The target was an enamine/imine deaminase from Candidatus Cloacimonadota: MQSVNTHLAPAAIGPYSQGILMNNTLFISGQLGIDPRTGEMPMSFEAQANLVFNHIKSILDAASMGFAHVVKVTVYLDDMNHFSLLNDIYTRNFSAPFPAREVVEVSRLPKDAMIEIAVIAMK

The starting nanobody, numbered sequentially along its chain, was: QLQLVESGGGLVQAGGSMRLSCAASGSIDKKVVGWHRQAPGKQRELVAAIYRSRTKYDDSVKGRFTISRDNTKNTVYLQMNSLKVEDTAVYYCARFDSSGSTYHDYWGQGTQVTVSS

Predicted structure:
């Protein structure tokens, strides 16, 4: 079991790793739309979502993987009304064949975020 | 339709304080709500925004203004301290709907804040 870390995504601030690589399978912890340099979170959904995908890309890169290796995506939303905007941003990052995906509305996310995404990637 | 009604504006001397209120006719839960201002001859600019416990301020008001909300009253507040003549503007309450193709910003009618030297 090998930890995967990059300074291009928010540092772990608790008992977790940004990513864990085992048997050519990468598990990426839920990513929030936080600027890793300043610790600030934008107010808009679109800005948070773009940051989240940038963080996932950076962690994939650190494991020598890309979005094409992602097989499972879990999306947590503060409000399901953001679903259409999620799909617009999502399709800028993923191409067919798409990974398996679930999207769930939750009552609250860490730091009162609007979106959190976790992925599983395999080579 | 969501209605936003501002109150609390008026005339105040430089260095003084003022509190603006924005009463919403509907829920502001899970919404970004904020204050913008428009000085004569200038474009409307963001002053402060709040979403749940997160706040954001324009650099010109940091440390002087505080945004807060009371969800049980559907009301947002702007506490303005150490007021400057440059803060003179019409202040608008807004709720931002970020849901895409039916995107609507909801705006109040505005309240005048005048800071005299």
């Amino acid at each position: 079991m090998q930890s995967v870390n990059t300074h291009l995504a928010p540092a772990a601030i608790g008992p977790y790793s940004q990513g864990i690589l085992m048997n050519n399978t990468l598990f990426i912890s839920g990513q929030l739309g936080i600027d890793p340099r300043t610790g600030e979170m934008p107010m808009s959904f679109e800005a948070q979502a773009n940051l989240v995908f940038n963080h996932i890309k950076s962690i994939l890169d650190a494991a020598s993987m890309g979005f094409a290796h992602v097989v499972k995506v879990t999306v947590y939303l503060d409000d399901m009304n953001h679903f259409s905007l999620l799909n617009d941003i999502y399709t800028r990052n993923f191409s067919a064949p798409f990974p398996a995906r679930e999207v769930v509305e939750v009552s609250r996310l860490p730091k009162d975020a609007m979106i959190e995404i976790a992925v599983i990637a395999m080579k | 339709q969501l209605q936003l009604v501002e109150s609390g504006g008026g005339l105040v001397q430089a260095g003084g304080s003022m509190r603006l209120s924005c009463a919403a006719s509907g829920s502001i839960d899970k919404k970004v709500v904020g204050w913008h201002r428009q000085a004569p001859g200038k474009q409307r600019e963001l002053v402060a925004a709040i979403y749940r416990s997160r706040t954001k301020y324009d650099d010109s008001v940091k440390g002087r203004f505080t945004i807060s909300r009371d969800n049980t009253k559907n009301t947002v507040y702007l506490q303005m301290n150490s007021l400057k003549v440059e803060d003179t503007a019409v202040y608008y309450c807004a709720r931002f709907d970020s849901s895409g193709s039916t995107y609507h910003d909801y705006w109040g009618q505005g309240t005048q804040v005048t800071v005299s030297s």

All structures and outcomes here are computed predictions, not laboratory measurements.

The first mutant combined Y51->P, R54->L and S98->T. Binder Y51 had hydrogen-bonded to target D78, R54 to the target backbone at P42 and D112, and S98 had grazed the target's helices. Predicted binding was far weaker, with no reliable pose. Losing those hydrogen bonds, or distorting CDR2 with proline, could explain it.

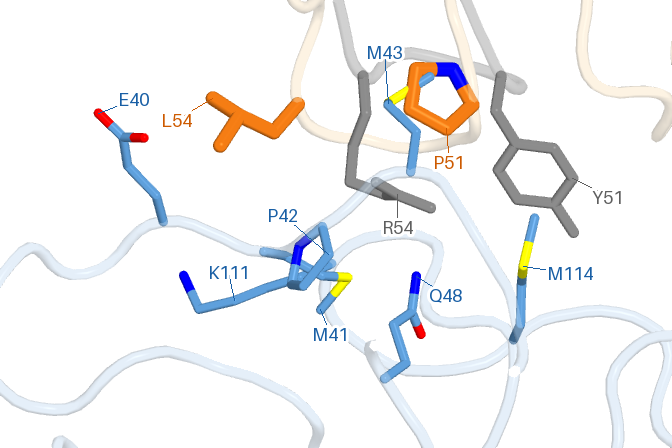
R54->L and Y51->P near target M41, P42 and M114, with old side chains gray, new ones orange and target residues blue. In every panel, a dashed line is a polar contact in that particular model; the description keeps to bonds found in a majority of the models.

R52->H and K56->V changed an arginine bonded to the target's S107 backbone and a lysine resting on target M43. This mutant was predicted to bind far more weakly than the start and found no clear placement. Perhaps the shorter side chains could not reach those partners.

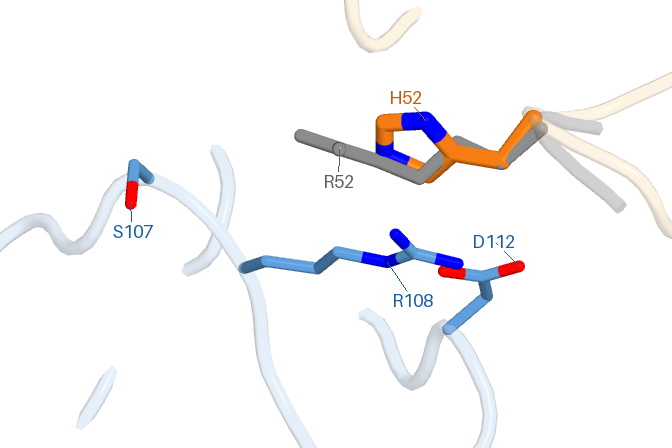
R52->H beside target S107, R108 and D112.

S53->A, R54->L and T102->S altered two residues bonded to target D112 and a threonine without steady contacts. Predicted binding was about unchanged, so the start remained the running best. Binder A53 kept its backbone bond, while L54 and Y51 settled against target M43, possibly offsetting the lost polar contacts.

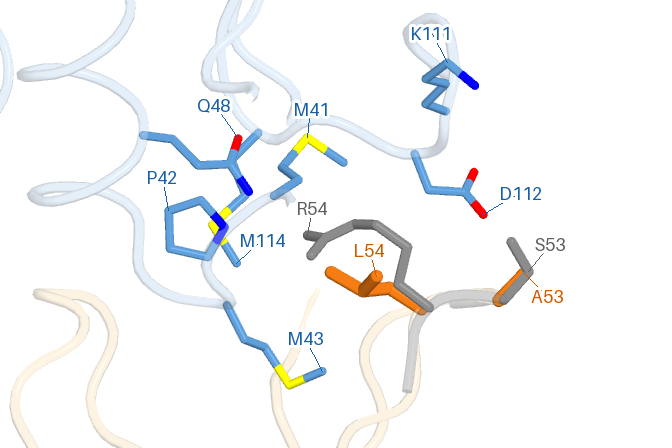
R54->L and S53->A near target M41, M43 and D112.

Next came K30->N, I50->M and Y51->M. Binder K30 had formed a salt bridge with target E105, I50 had brushed target M43, and both K30 and Y51 had bonded to target D78. The mutant was predicted to bind far more weakly. No dependable pose emerged, plausibly because the polar anchors around D78 were removed.

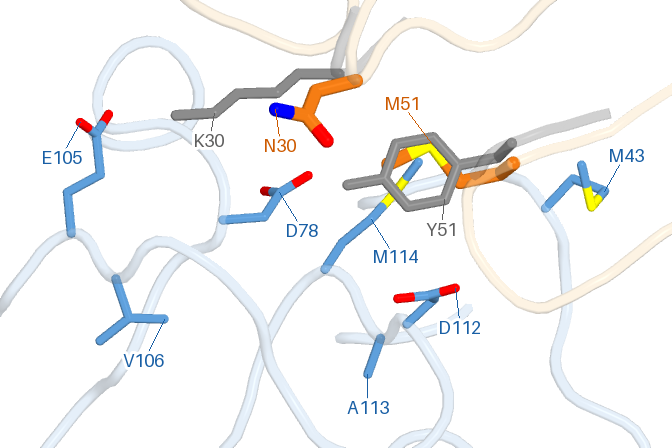
Y51->M and K30->N near target D78, E105 and M114.

K30->R, Y51->N and R52->M replaced the binder's links to target E105, D78 and S107, respectively. Modelled binding weakened sharply. With the pose uncertain, no single replacement could be blamed.

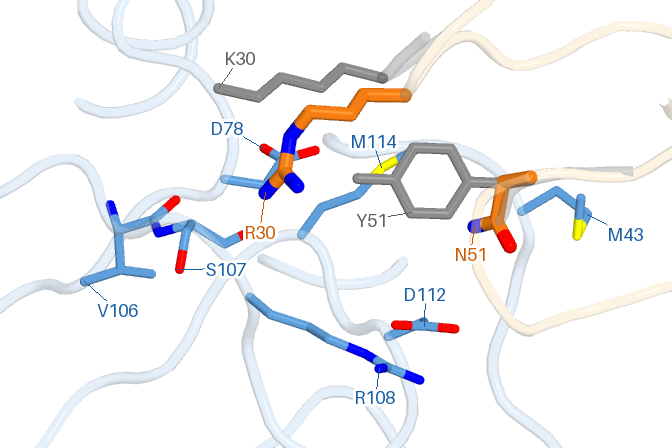
Y51->N and K30->R near target D78, S107 and M114.

In the binder's CDR3, F96->Y, D97->N and D105->Y changed residues that lacked steady target contacts. The mutant was predicted to bind about as tightly as the start and was not kept. Binder Y96 reached target S44, apparently adding little.

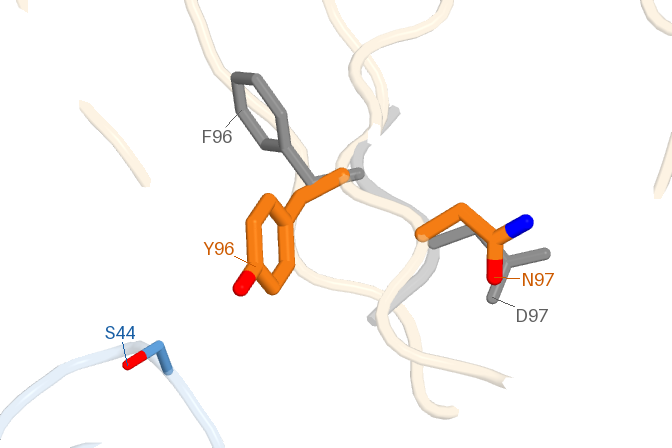
F96->Y and D97->N with target S44.

K30->R and R54->L were then paired, replacing the lysine bridged to target E105 and the arginine lying against target M41. This mutant was predicted to bind more tightly and became the running best. Binder R30 preserved the lysine's bonds, while L54 made only glancing contact. Binder Y51 gained packing against target M43, and S98 a backbone bond to target F45, suggesting that the benefit came from a subtle resettling of the loops.

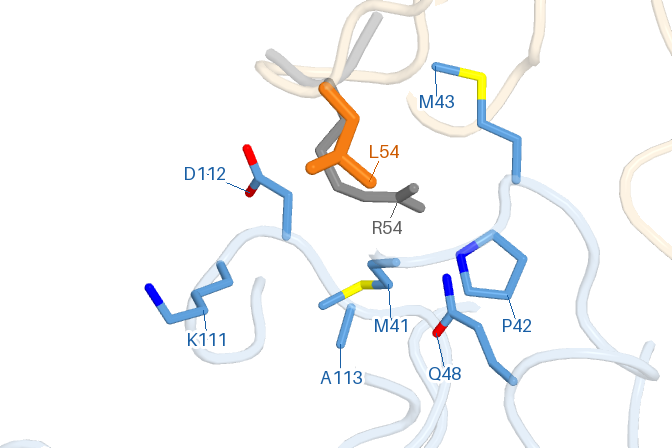
R54->L near target M41, M43, K111 and D112.

R30->G, Y51->K and K56->Y replaced residues bonded to target E105, D78 and E40, respectively. Predicted binding was weaker than for the running best. Binder K51 formed a salt bridge with target D78 and Y56 lay against target M43, but G30 only skimmed D78. The new charge pair probably could not repay the two that were lost.

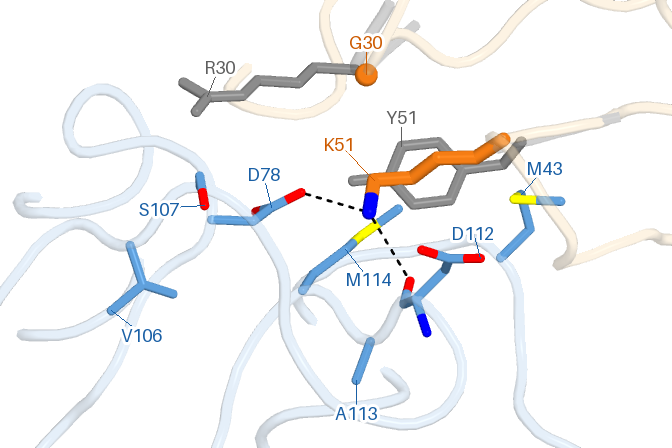
Y51->K and R30->G near target D78, D112 and M114.

Another mutant carried L54->N, F96->E and S98->Q. Binder L54 had touched the target lightly, F96 had lacked a steady partner, and S98 had bonded to target F45 and H82. Tighter binding was predicted, and all three replacements were carried forward. Binder N54 hydrogen-bonded to the target backbone at K111 and D112, Q98 met target N81, and R52 gained a salt bridge with target D78. An amide suits exposed backbone, so N54 may have helped, though its effect was not isolated.

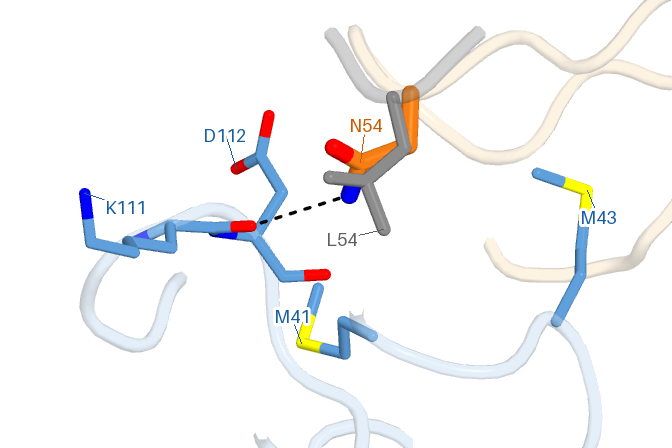
L54->N near target M43, K111 and D112.

V32->Y, S53->D and S101->D altered a valine against target M43, a serine bonded to target D112 and a serine grazing target L85. The mutant was predicted to bind far more weakly and had no settled pose. Aspartate probably repelled D112, and tyrosine may have crowded M43.

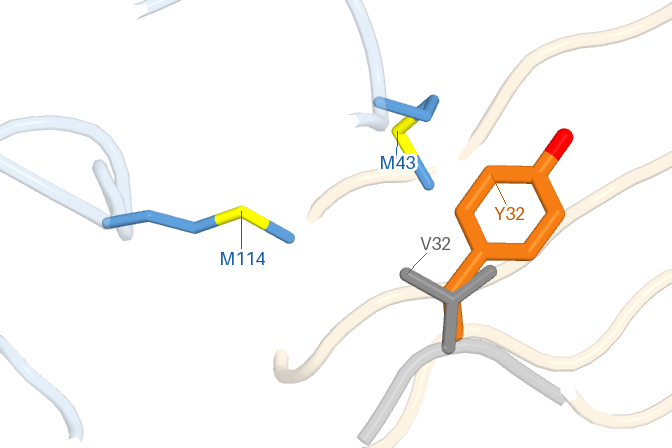
V32->Y beside target M43 and M114.

S53->R, K56->W and S101->I changed the same two serines and a lysine bonded to the target's M41 backbone. Predicted binding fell far below that of the running best. Binder R53 formed a salt bridge with target D112 but sat near the positive target R108, while W56 lacked the backbone bond and R52 lost its bridge to target D78. Repulsion and lost bonds likely outweighed the new pairing.

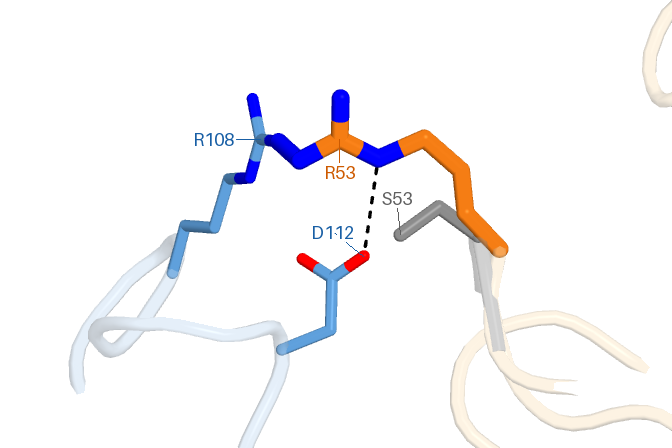
S53->R with target R108 and D112.

R30->G, K56->Y and Q98->S replaced the binder's contacts with target E105, M41 and N81, respectively. Much weaker binding was predicted, without a trustworthy pose. Serine had served at binder position 98 before, so suspicion fell on removing the two basic side chains.

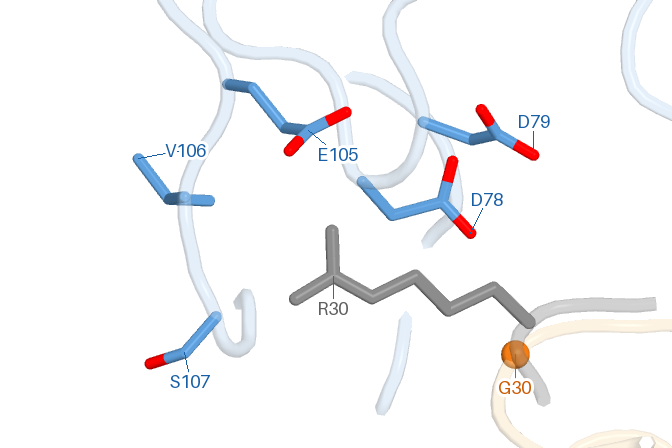
R30->G near target D78, D79 and E105.

N54->I and S99->R exchanged the amide bonded to target K111 and D112 and a serine brushing target N81 and H82. The pair was predicted to bind far more weakly. Binder I54 traded hydrogen bonds for packing against target M41 and M43, R99 found no steady partner, and Q98 left target N81. Those losses may have mattered together, since leucine had been tolerated at binder position 54.

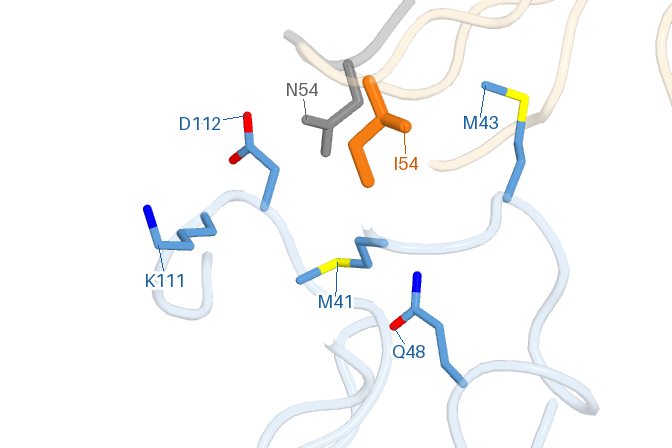
N54->I near target M41, M43, K111 and D112.

I50->V, Y51->V and S99->L changed two lightly contacting residues and the tyrosine that lay against target M43 and M114 while bonding to D78. Modelled binding was far weaker, and the binder could not be placed reliably. Valine at position 51 presumably lacked both the reach and the polar group needed.

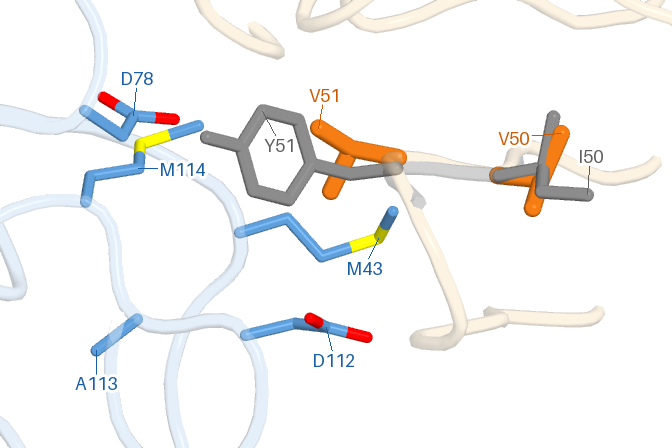
Y51->V and I50->V near target M43, D78 and M114.

D29->I, Y51->H and D105->Y replaced that same tyrosine and two binder aspartates without steady contacts. The mutant was predicted to bind more tightly, making it the running best. Binder H51 kept the tyrosine's contacts, R30 added packing against target E105 and a bond to the V106 backbone, and Q98 reached target H82. Binder I29 and Y105 found no steady partners. The smaller ring may have allowed closer seating, or shedding negative charge may have suited this acidic site.

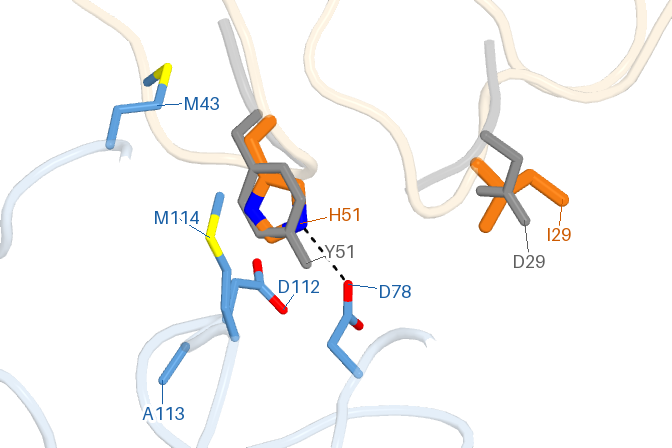
Y51->H and D29->I with target M43, D78 and M114.

V32->I, H51->W and T55->G altered two residues resting on target M43 and a threonine just touching it. Predicted binding dropped steeply, leaving no convincing pose. The larger side chains may have overfilled the space beside M43, while glycine may have loosened CDR2.

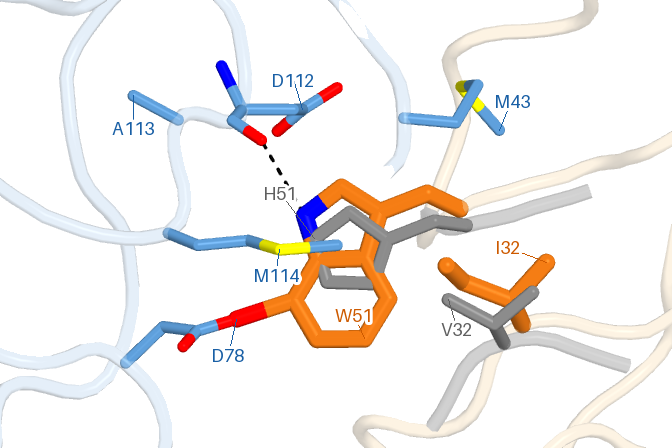
H51->W and V32->I near target M43, D78 and M114.

H51->Y and S53->G changed the binder's hydrogen-bond partners for target D78 and D112. This mutant was predicted to bind far more weakly. Binder Y51 matched the histidine's contacts and G53 kept only its backbone bond, while R30 lost its added contacts and K31 its salt bridge with target D79. Because alanine had been tolerated at binder position 53, glycine's flexibility or the returning larger ring seemed likelier causes than the missing serine hydroxyl alone.

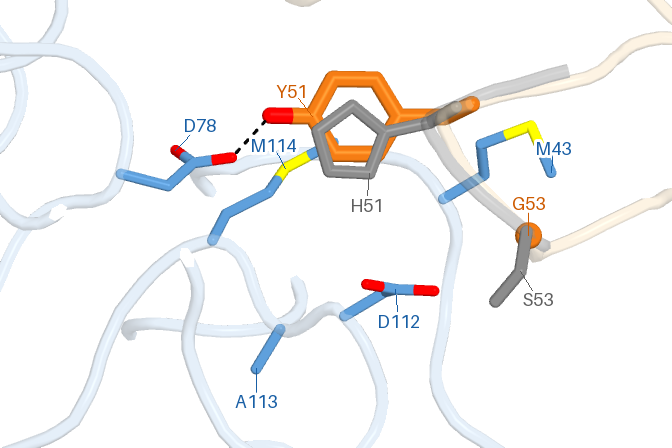
H51->Y and S53->G near target D78, D112 and M114.

R52->Y, T55->A and S101->T replaced the arginine bonded to target D78 and S107, the threonine grazing target M43 and a serine bonded to target D88. Far weaker binding was predicted. Binder Y52 retained only packing against target D112, and T101 lay against target S84 and L85. The lost polar bonds were the likely cost.

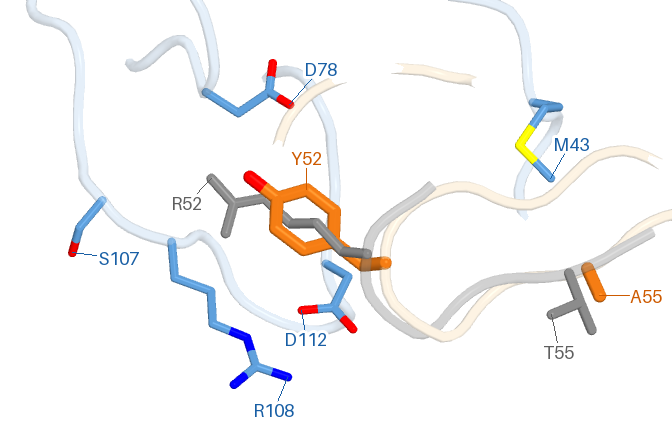
R52->Y and T55->A near target M43, D78, S107 and D112.

The best design overall carried D29->I, K30->R, Y51->H, R54->N, F96->E, S98->Q and D105->Y. It was predicted to bind far more tightly than the start, with a confidently modelled interface. Its sequence was: QLQLVESGGGLVQAGGSMRLSCAASGSIIRKVVGWHRQAPGKQRELVAAIHRSNTKYDDSVKGRFTISRDNTKNTVYLQMNSLKVEDTAVYYCAREDQSGSTYHYYWGQGTQVTVSS

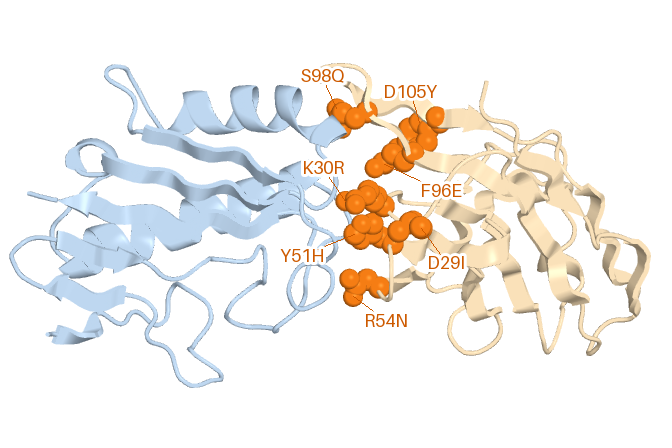
The final complex, with the target pale blue, the binder pale orange and side chains that differ from the start as orange spheres.

The predictions favored a binder that met the target's acidic D78, D79 and E105 with long basic side chains, here R30, K31 and R52. At binder position 51 they favored a modest polar ring, histidine in the best design, that bonded to target D78 while lying against M43 and M114. Small polar residues, binder S53 and N54, suited the target loop at K111 and D112. Binder V32 and K56 covered target M43, while Q98 and S101 engaged the target helix spanning N81 to D88.

The warnings all came from combined replacements and so remained tentative. Predicted binding suffered in mutants that removed the positive charge at binder position 30, 52 or 56, enlarged position 32, put tryptophan or a nonaromatic residue at 51, or placed glycine or either charge at 53.